# Fitting a helical minibinder to a YdhG-like domain

This site on the YdhG-like domain-containing protein posed a problem of mixed chemistry. Its strands presented tryptophan and tyrosine rings, while nearby loops carried hydroxyl groups, amides and positive charges. A binder had to cover the rings without depriving the polar groups of partners. All structures and outcomes described here came from computation, and none was measured.

Target sequence: MAENKTQPTDSSVENFLDAATPARRREDGKALDAIFREVTGADPVMWGSSIVGYGSYRYVSPANPRTRGDWMKTGFSPRKAQLSIYGLKDLPEGAALLPQLGAYTEGAGCVYVKTLDDIDLDVLRRLVAIAWSRGDDPA

Starting binder, 72 residues: SEEEEQLAFFILIMMEYMIGEFEHNAKDKDISKEEYEEYKKYLAEGKALYERFLKEGVDEEAYQELDARGYQ

This is the structural model for those sequences.
Amino acid sequence: MAENKTQPTDSSVENFLDAATPARRREDGKALDAIFREVTGADPVMWGSSIVGYGSYRYVSPANPRTRGDWMKTGFSPRKAQLSIYGLKDLPEGAALLPQLGAYTEGAGCVYVKTLDDIDLDVLRRLVAIAWSRGDDPA
Amino acid sequence: SEEEEQLAFFILIMMEYMIGEFEHNAKDKDISKEEYEEYKKYLAEGKALYERFLKEGVDEEAYQELDARGYQ
Repeated sequence: MAENKTQPTDSSVENFLDAATPARRREDGKALDAIFREVTGADPVMWGSSIVGYGSYRYVSPANPRTRGDWMKTGFSPRKAQLSIYGLKDLPEGAALLPQLGAYTEGAGCVYVKTLDDIDLDVLRRLVAIAWSRGDDPA
Repeated sequence: SEEEEQLAFFILIMMEYMIGEFEHNAKDKDISKEEYEEYKKYLAEGKALYERFLKEGVDEEAYQELDARGYQ
């Protein structure tokens, strides 16, 4: 119950990543966690039931400024169809670097990657570092 | 309260991501007609609920019913 409320949880990220399917998604999720830990210097927490998130900042939605709260600086979710990766294009420097990532698609505020084999992991590390530099949104 | 405001934020931002993911997946050239209709239905339900939440405030029970049907 408490794990799905409103705050990041310290429930086992390791158990969540171990349960991802199929095996390639599980392997990529674990590799992402290792990369994110290395770049950020932080341990992840679960945001809700399915998002592995790193750090925290004060977020204000560009589309609806009444949507505001504490949110992760960057993170990912191993989804059935792809890896969803958050925060990489939020800052102008990230948006500018993103085209060098490799094979990806986009949604609002997130990047979708089928497999880590399709992207340049050094570029990913740089994108994560940029996202990690995020400060609080203005009130 | 701050806890209630953070819950509302969490639900709203998760709905924004859910809607975005369904919009993305519905454009996949390789999905079946049945998968497309399923995404279309969940997207319509999600957008309607999201707009209601923006106007009237967040209803956690309604979100959880939609979330359970959309991801399970």

The binder's first helix laid Phe9, Phe10, Ile13 and Tyr17 around target Trp71, while its Glu21 paired with target Arg79. Each variant was compared with the template, meaning the best design up to that point, initially the starting binder.

## Glycine in place of Glu21

With glycine in place of Glu21, the variant ranked far lower. The glutamate had formed a salt bridge from the first helix to target Arg79, and no reliable pose emerged without it. Glycine removes the charge and also tends to loosen helices, so either effect could have contributed.

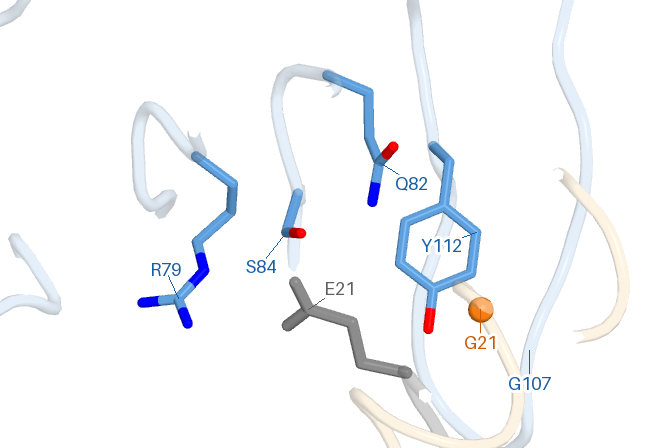
Glycine (orange) in place of Glu21 (gray), laid onto the template's pose, with target Arg79, Gln82 and Tyr112 in blue. Only one of the repeated predictions is pictured each time, with dashes for its possible hydrogen bonds; the text counts only contacts that most of the models share.

## Glutamine in place of Leu12

Glutamine in place of Leu12 ranked higher and became the template. Leucine had rested against target Thr67, whereas glutamine hydrogen-bonded to it, suggesting that an amide suited this polar loop residue. Elsewhere, binder Glu21 gained packing against target Arg79, and binder Ile13 lost contact with target Tyr59.

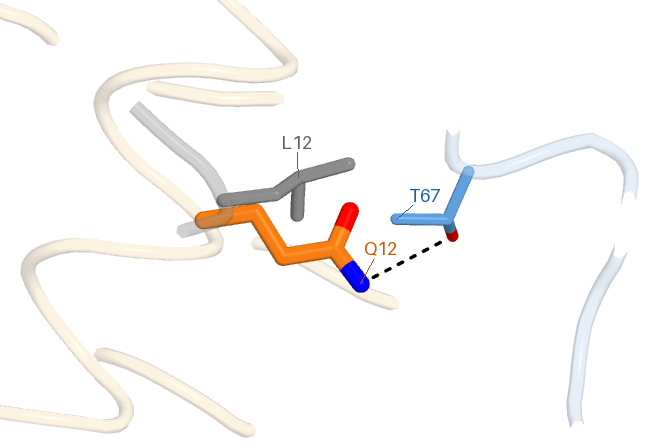
Glutamine in place of Leu12, beside target Thr67.

## Glutamine in place of Phe9

The variant carrying glutamine in place of Phe9 ranked far lower. The ring had lain against target Tyr59, Thr67, Arg68, Gly69 and Trp71, and the altered binder could not be placed with confidence. A flexible amide was probably a poor substitute for that broad, nonpolar face.

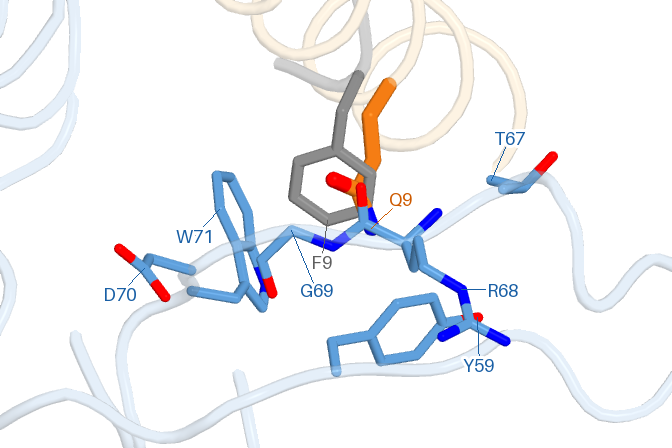
Glutamine in place of Phe9, laid onto the template's pose near target Tyr59 and Trp71.

## Arginine in place of Phe10

Arginine in place of Phe10 ranked higher and was carried forward. Phenylalanine had touched target Trp47, Gly48 and Trp71, and arginine kept the tryptophan contacts, plausibly because its long chain and flat cationic tip can lie against rings. Binder Gln6 and Met14 gained contacts with target Gly69 and Gly48, respectively, and binder Tyr17 gained a hydrogen bond to target Trp71.

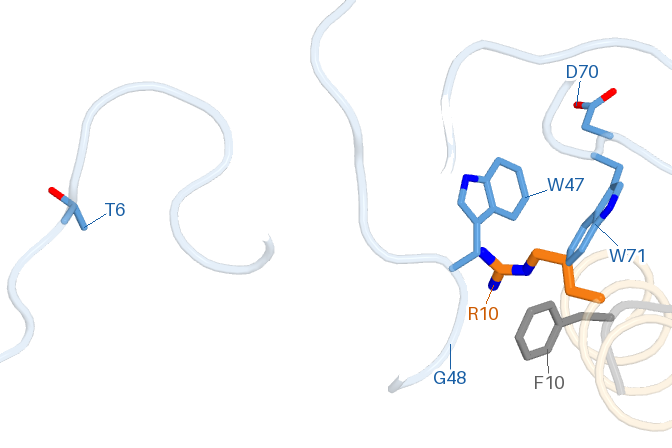
Arginine in place of Phe10, with target Trp47, Gly48 and Trp71.

## Glutamine in place of Phe9 and leucine in place of Met14

Combining glutamine in place of Phe9 with leucine in place of Met14 gave a far lower rank. In the template, Phe9 had covered target Tyr59 and Trp71, and Met14 had met target Gly48, Ile51 and Trp71. The variant's pose was uncertain. Glutamine alone had already produced such a drop, so this said little about leucine.

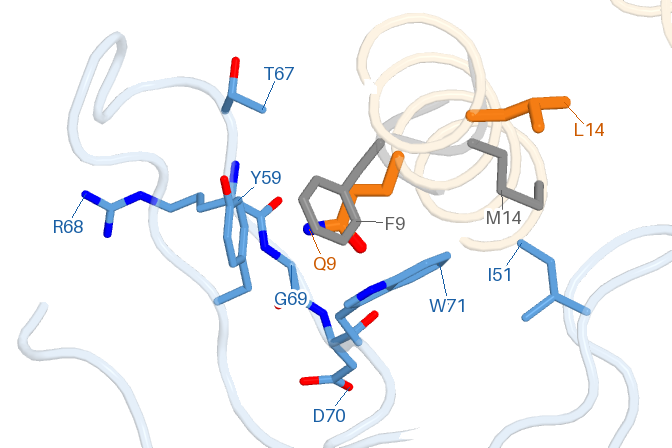
Glutamine in place of Phe9 and leucine in place of Met14, laid onto the template's pose near target Ile51, Tyr59 and Trp71.

## Alanine in place of Gly70

Alanine in place of Gly70, in the third helix, ranked lower. Glycine's backbone had hydrogen-bonded to that of target Lys80, but alanine made no lasting contact. Binder Asp67 also lost its backbone bond to target Arg79, and new bonds to target Ser49 and Pro78 did not make up the difference. Glycine may have allowed a backbone shape that alanine disfavored.

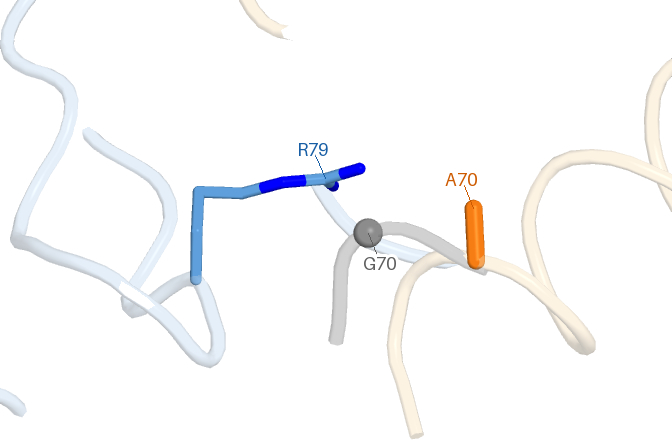
Alanine in place of Gly70, near target Arg79.

## Leucine in place of both Arg10 and Met14

With leucine in place of both Arg10 and Met14, the variant ranked higher and became the template. Each leucine kept its predecessor's partners: target Trp47 and Trp71 for Leu10, and target Gly48, Ile51 and Trp71 for Leu14. Binder Glu21 gained contact with target Tyr112, while binder Tyr17 lost its hydrogen bond to target Trp71. Leucine favors helices and plausibly fitted this nonpolar patch well, but neither replacement could be credited separately.

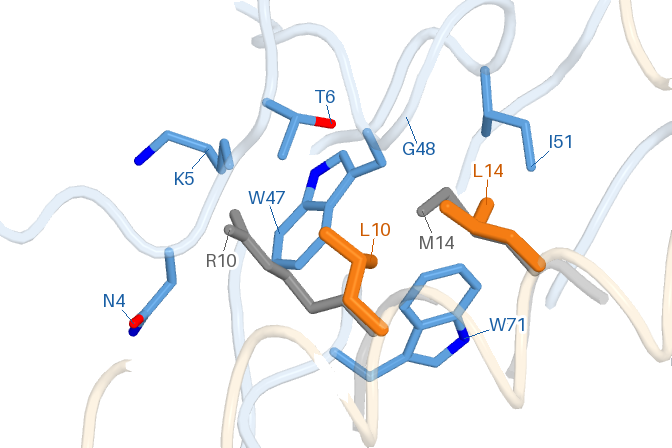
Leucine in place of Arg10 and Met14, with target Trp47, Ile51 and Trp71.

## Phenylalanine in place of Tyr17 and leucine in place of Glu21

Phenylalanine in place of Tyr17, together with leucine in place of Glu21, ranked far lower. The tyrosine had contacted target Trp71, Tyr86, Gly109 and Cys110, and the glutamate had engaged target Arg79 and Tyr112. No dependable pose remained. Because a hydroxyl and a charge vanished together, their costs could not be separated.

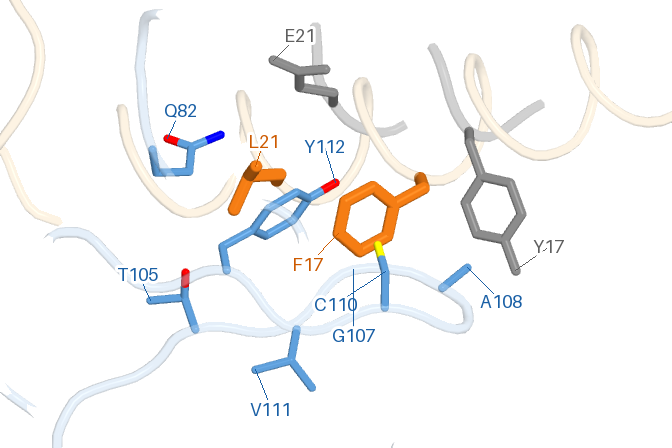
Phenylalanine in place of Tyr17 and leucine in place of Glu21, laid onto the template's pose near target Cys110 and Tyr112.

## Leucine in place of Phe9

Leucine in place of Phe9 ranked far lower. The ring's contacts with target Tyr59, Thr67 to Gly69, and Trp71 gave way to an uncertain pose. Since leucine is also nonpolar, the position seemed to need phenylalanine's size or flatness as well.

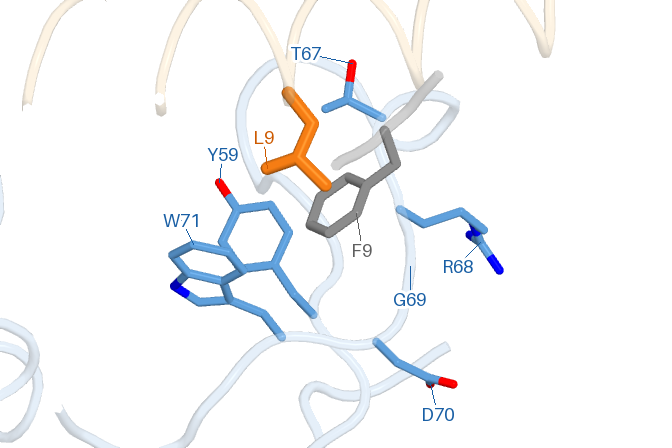
Leucine in place of Phe9, laid onto the template's pose near target Tyr59, Gly69 and Trp71.

## Lysine in place of Glu60

Putting lysine in place of Glu60 sent the rank far lower. Neither residue made a steady target contact from this third-helix position. Among other shifts, binder Asp67 lost hydrogen bonds to target Ser50 and Arg79 and gained one to Ser49. The charge reversal may have acted indirectly, but direct contacts did not explain the drop.

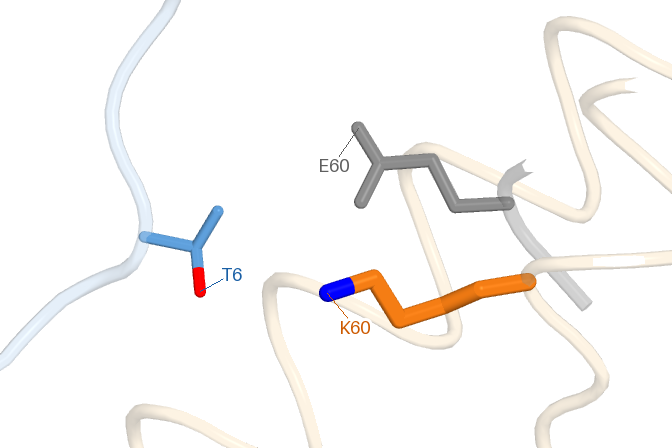
Lysine in place of Glu60, with target Thr6.

## Leucine in place of Gln12

Restoring leucine in place of Gln12 left the variant ranked far lower. In this template glutamine only grazed target Thr67, yet the leucine version had no trustworthy pose. The direction agreed with the earlier comparison at this position, although so faint a contact did not account for the size of the effect.

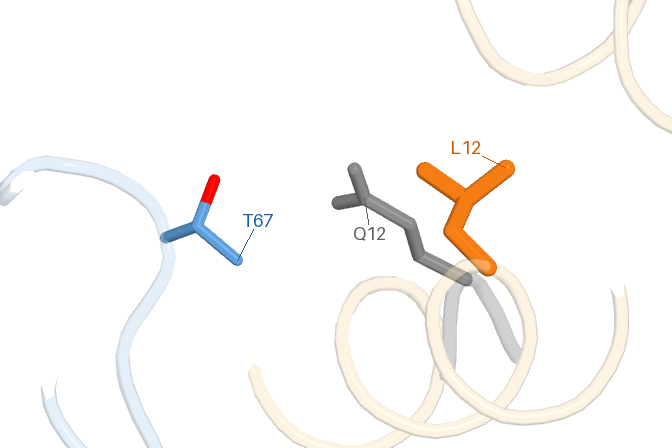
Leucine in place of Gln12, laid onto the template's pose beside target Thr67.

## Valine in place of Asn25

Valine in place of Asn25 ranked far lower. Asparagine, late in the first helix, had hydrogen-bonded to target Gln82, whereas valine merely brushed that residue and Ala81. Binder Glu21 also lost packing against target Arg79, and binder Asp67 changed hydrogen-bond partners. Valine's side chain cannot hydrogen-bond, which probably mattered beside this loop.

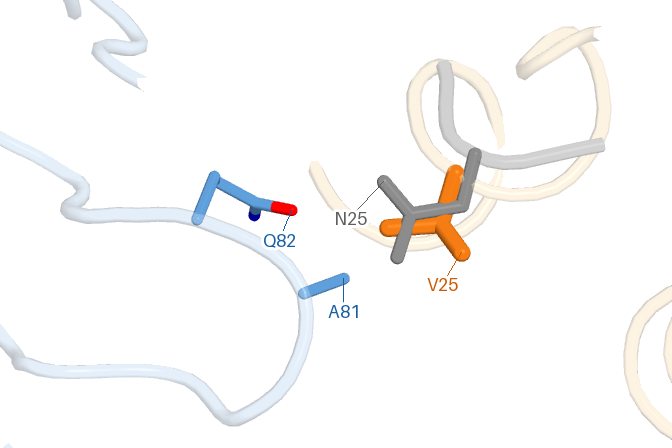
Valine in place of Asn25, with target Ala81 and Gln82.

## Glutamate in place of Gln6 and alanine in place of Asn25

The variant with glutamate in place of Gln6 and alanine in place of Asn25 ranked far lower. The original amides had bonded to the backbone of target Asp70 and to target Gln82, respectively, and the new pose was unresolved. Glutamate might have been repelled by the aspartate, and alanine offered no polar side chain, but neither effect was isolated.

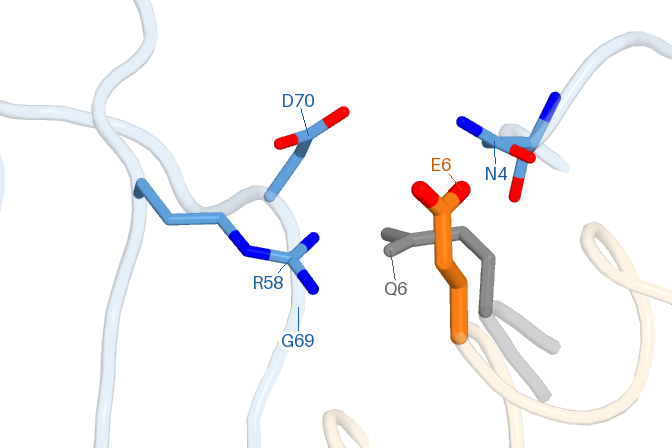
Glutamate in place of Gln6, laid onto the template's pose near target Arg58, Gly69 and Asp70.

## Tyrosine in place of Glu3

Tyrosine in place of Glu3 ranked far lower. Near the start of the first helix, glutamate had scarcely reached target Ala2, and tyrosine found no consistent partner. The pose shifted, separating binder Leu10 from target Trp47 and binder Glu21 from target Tyr112. The local contacts did not reveal why.

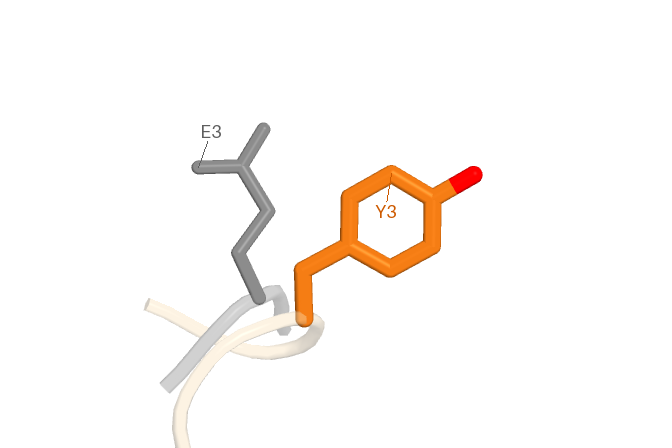
Tyrosine in place of Glu3, with the old binder laid onto the new pose and no target residue close enough to draw.

## Tyrosine in place of Leu10

With tyrosine in place of Leu10, the design ranked far lower. Tyrosine kept leucine's contacts with target Trp47 and Trp71 and also reached target Thr6 and Gln7. However, binder Gln6 lost packing against target Asp70, as did binder Tyr17 against target Cys110. Since phenylalanine had ranked below arginine here, a rigid ring may have fitted awkwardly despite its reach.

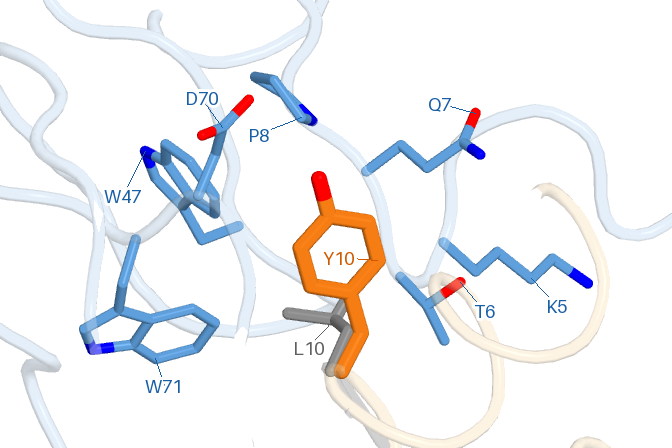
Tyrosine in place of Leu10, with target Thr6, Gln7, Trp47 and Trp71.

## Histidine in place of Tyr17

Histidine in place of Tyr17 ranked far lower. Tyrosine had spanned target Trp71, Tyr86, Gly109 and Cys110, but histidine retained only Tyr86. Binder Leu14 also lost contact with target Gly48. The smaller, more polar ring apparently could not cover the same surface.

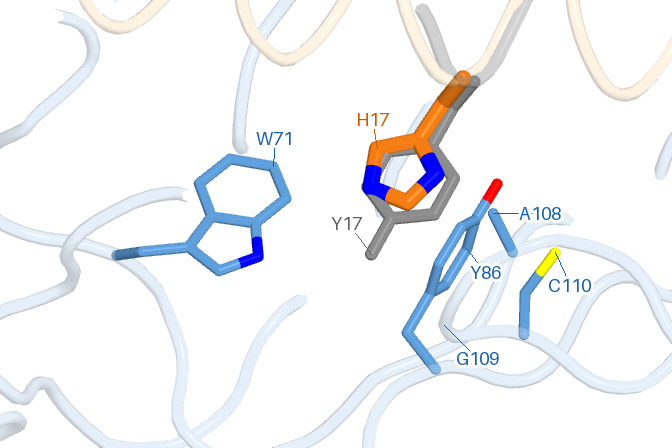
Histidine in place of Tyr17, with target Trp71, Tyr86, Gly109 and Cys110.

## Glutamine in place of Phe9, alongside Leu10 and Leu14

On this template, glutamine in place of Phe9 again ranked far lower. Removing the ring from target Tyr59, Trp71 and their neighbors once more left the binder without a convincing placement. The nearby leucines evidently could not compensate.

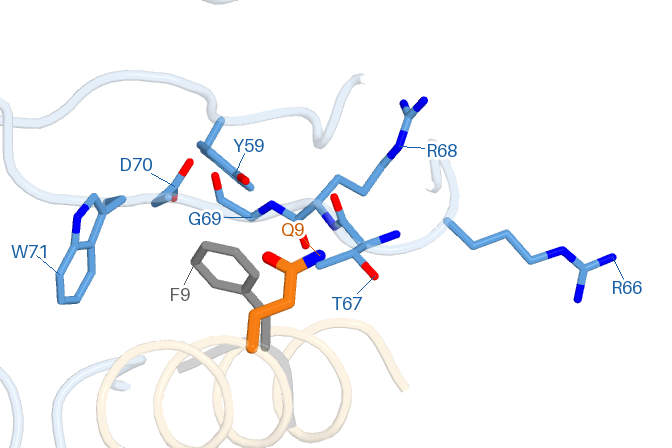
Glutamine in place of Phe9, laid onto the template's pose near target Tyr59, Arg68 and Trp71.

## Tryptophan in place of Glu21

Tryptophan in place of Glu21 produced a far lower rank. Glutamate had rested against target Tyr112 and formed a salt bridge with target Arg79, whereas the variant could not be positioned reliably. Small and large replacements had now both fared poorly, pointing to the lost negative charge as a likely common cause.

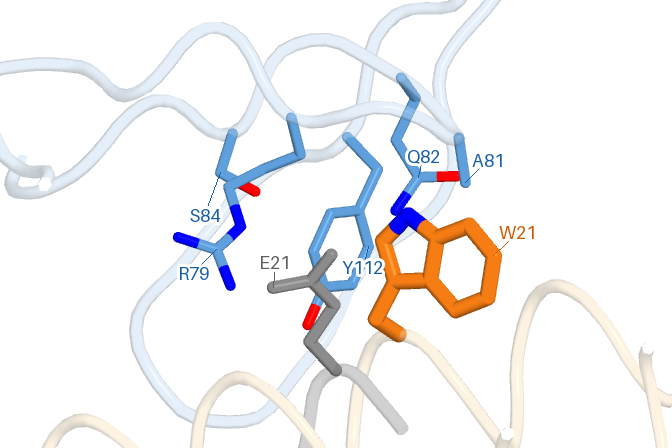
Tryptophan in place of Glu21, laid onto the template's pose near target Arg79 and Tyr112.

## Methionine in place of Gly20

Methionine in place of Gly20 ranked far lower. This first-helix glycine had made only glancing contact with target Tyr112, and the variant yielded no credible pose. The helix may have passed too close to the target to accommodate a long side chain.

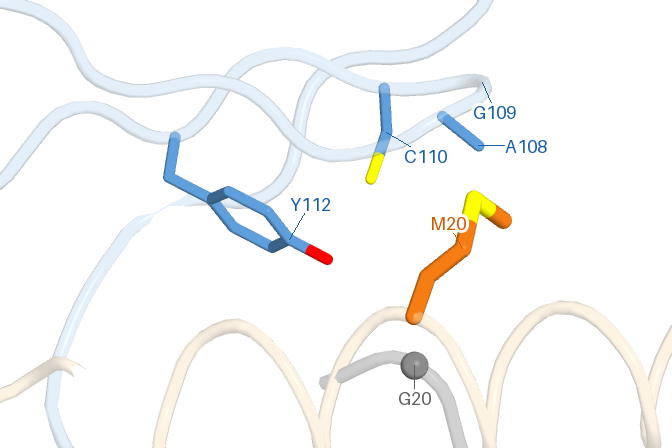
Methionine in place of Gly20, with target Ala108, Gly109, Cys110 and Tyr112.

## The resulting design and the target's preferences

The best design overall carried glutamine in place of Leu12 and leucine in place of both Phe10 and Met14. It ranked far higher than the starting binder, and its interface was predicted with confidence.

Final sequence: SEEEEQLAFLIQILMEYMIGEFEHNAKDKDISKEEYEEYKKYLAEGKALYERFLKEGVDEEAYQELDARGYQ

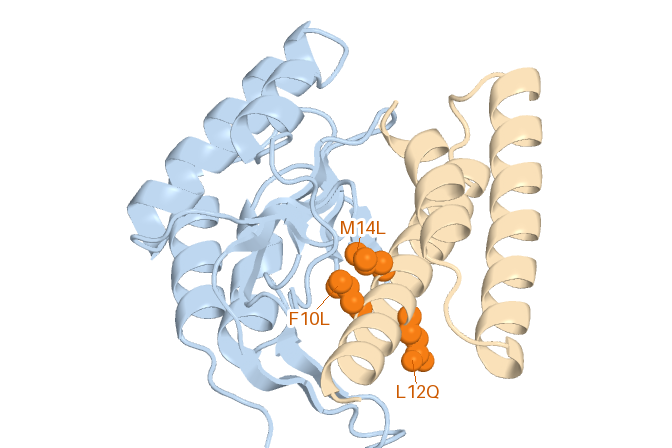
The final complex, with the target in pale blue, the binder in pale orange and the side chains that differ from the start as orange spheres.

The predictions favored a nonpolar helical face centered on target Trp71. On the binder, that meant phenylalanine at 9, tyrosine at 17 and leucines, supported as a pair, at 10 and 14. Binder Ile13 completed this face but was never varied.

Around that face, the predictions favored specific polar groups: binder Glu21 opposite target Arg79, binder Asn25 beside target Gln82, and binder Gln12 near target Thr67. Glycine was preferred at binder positions 20 and 70, probably for clearance and backbone shape. Binder Gln6, His24, Asp28, Asp67 and Tyr71 also engaged the target, at Asp70, Thr105, Lys114, Arg79 and Phe16 respectively, though none was tested alone.

The changes to avoid, by these predictions, were smaller side chains at binder positions 9 and 17, aromatic rings at 10, bulk at either glycine, and loss of the polar groups at 12, 21 and 25. The rankings also favored keeping binder Glu3 and Glu60, a reminder that a residue with little target contact is not necessarily free to change.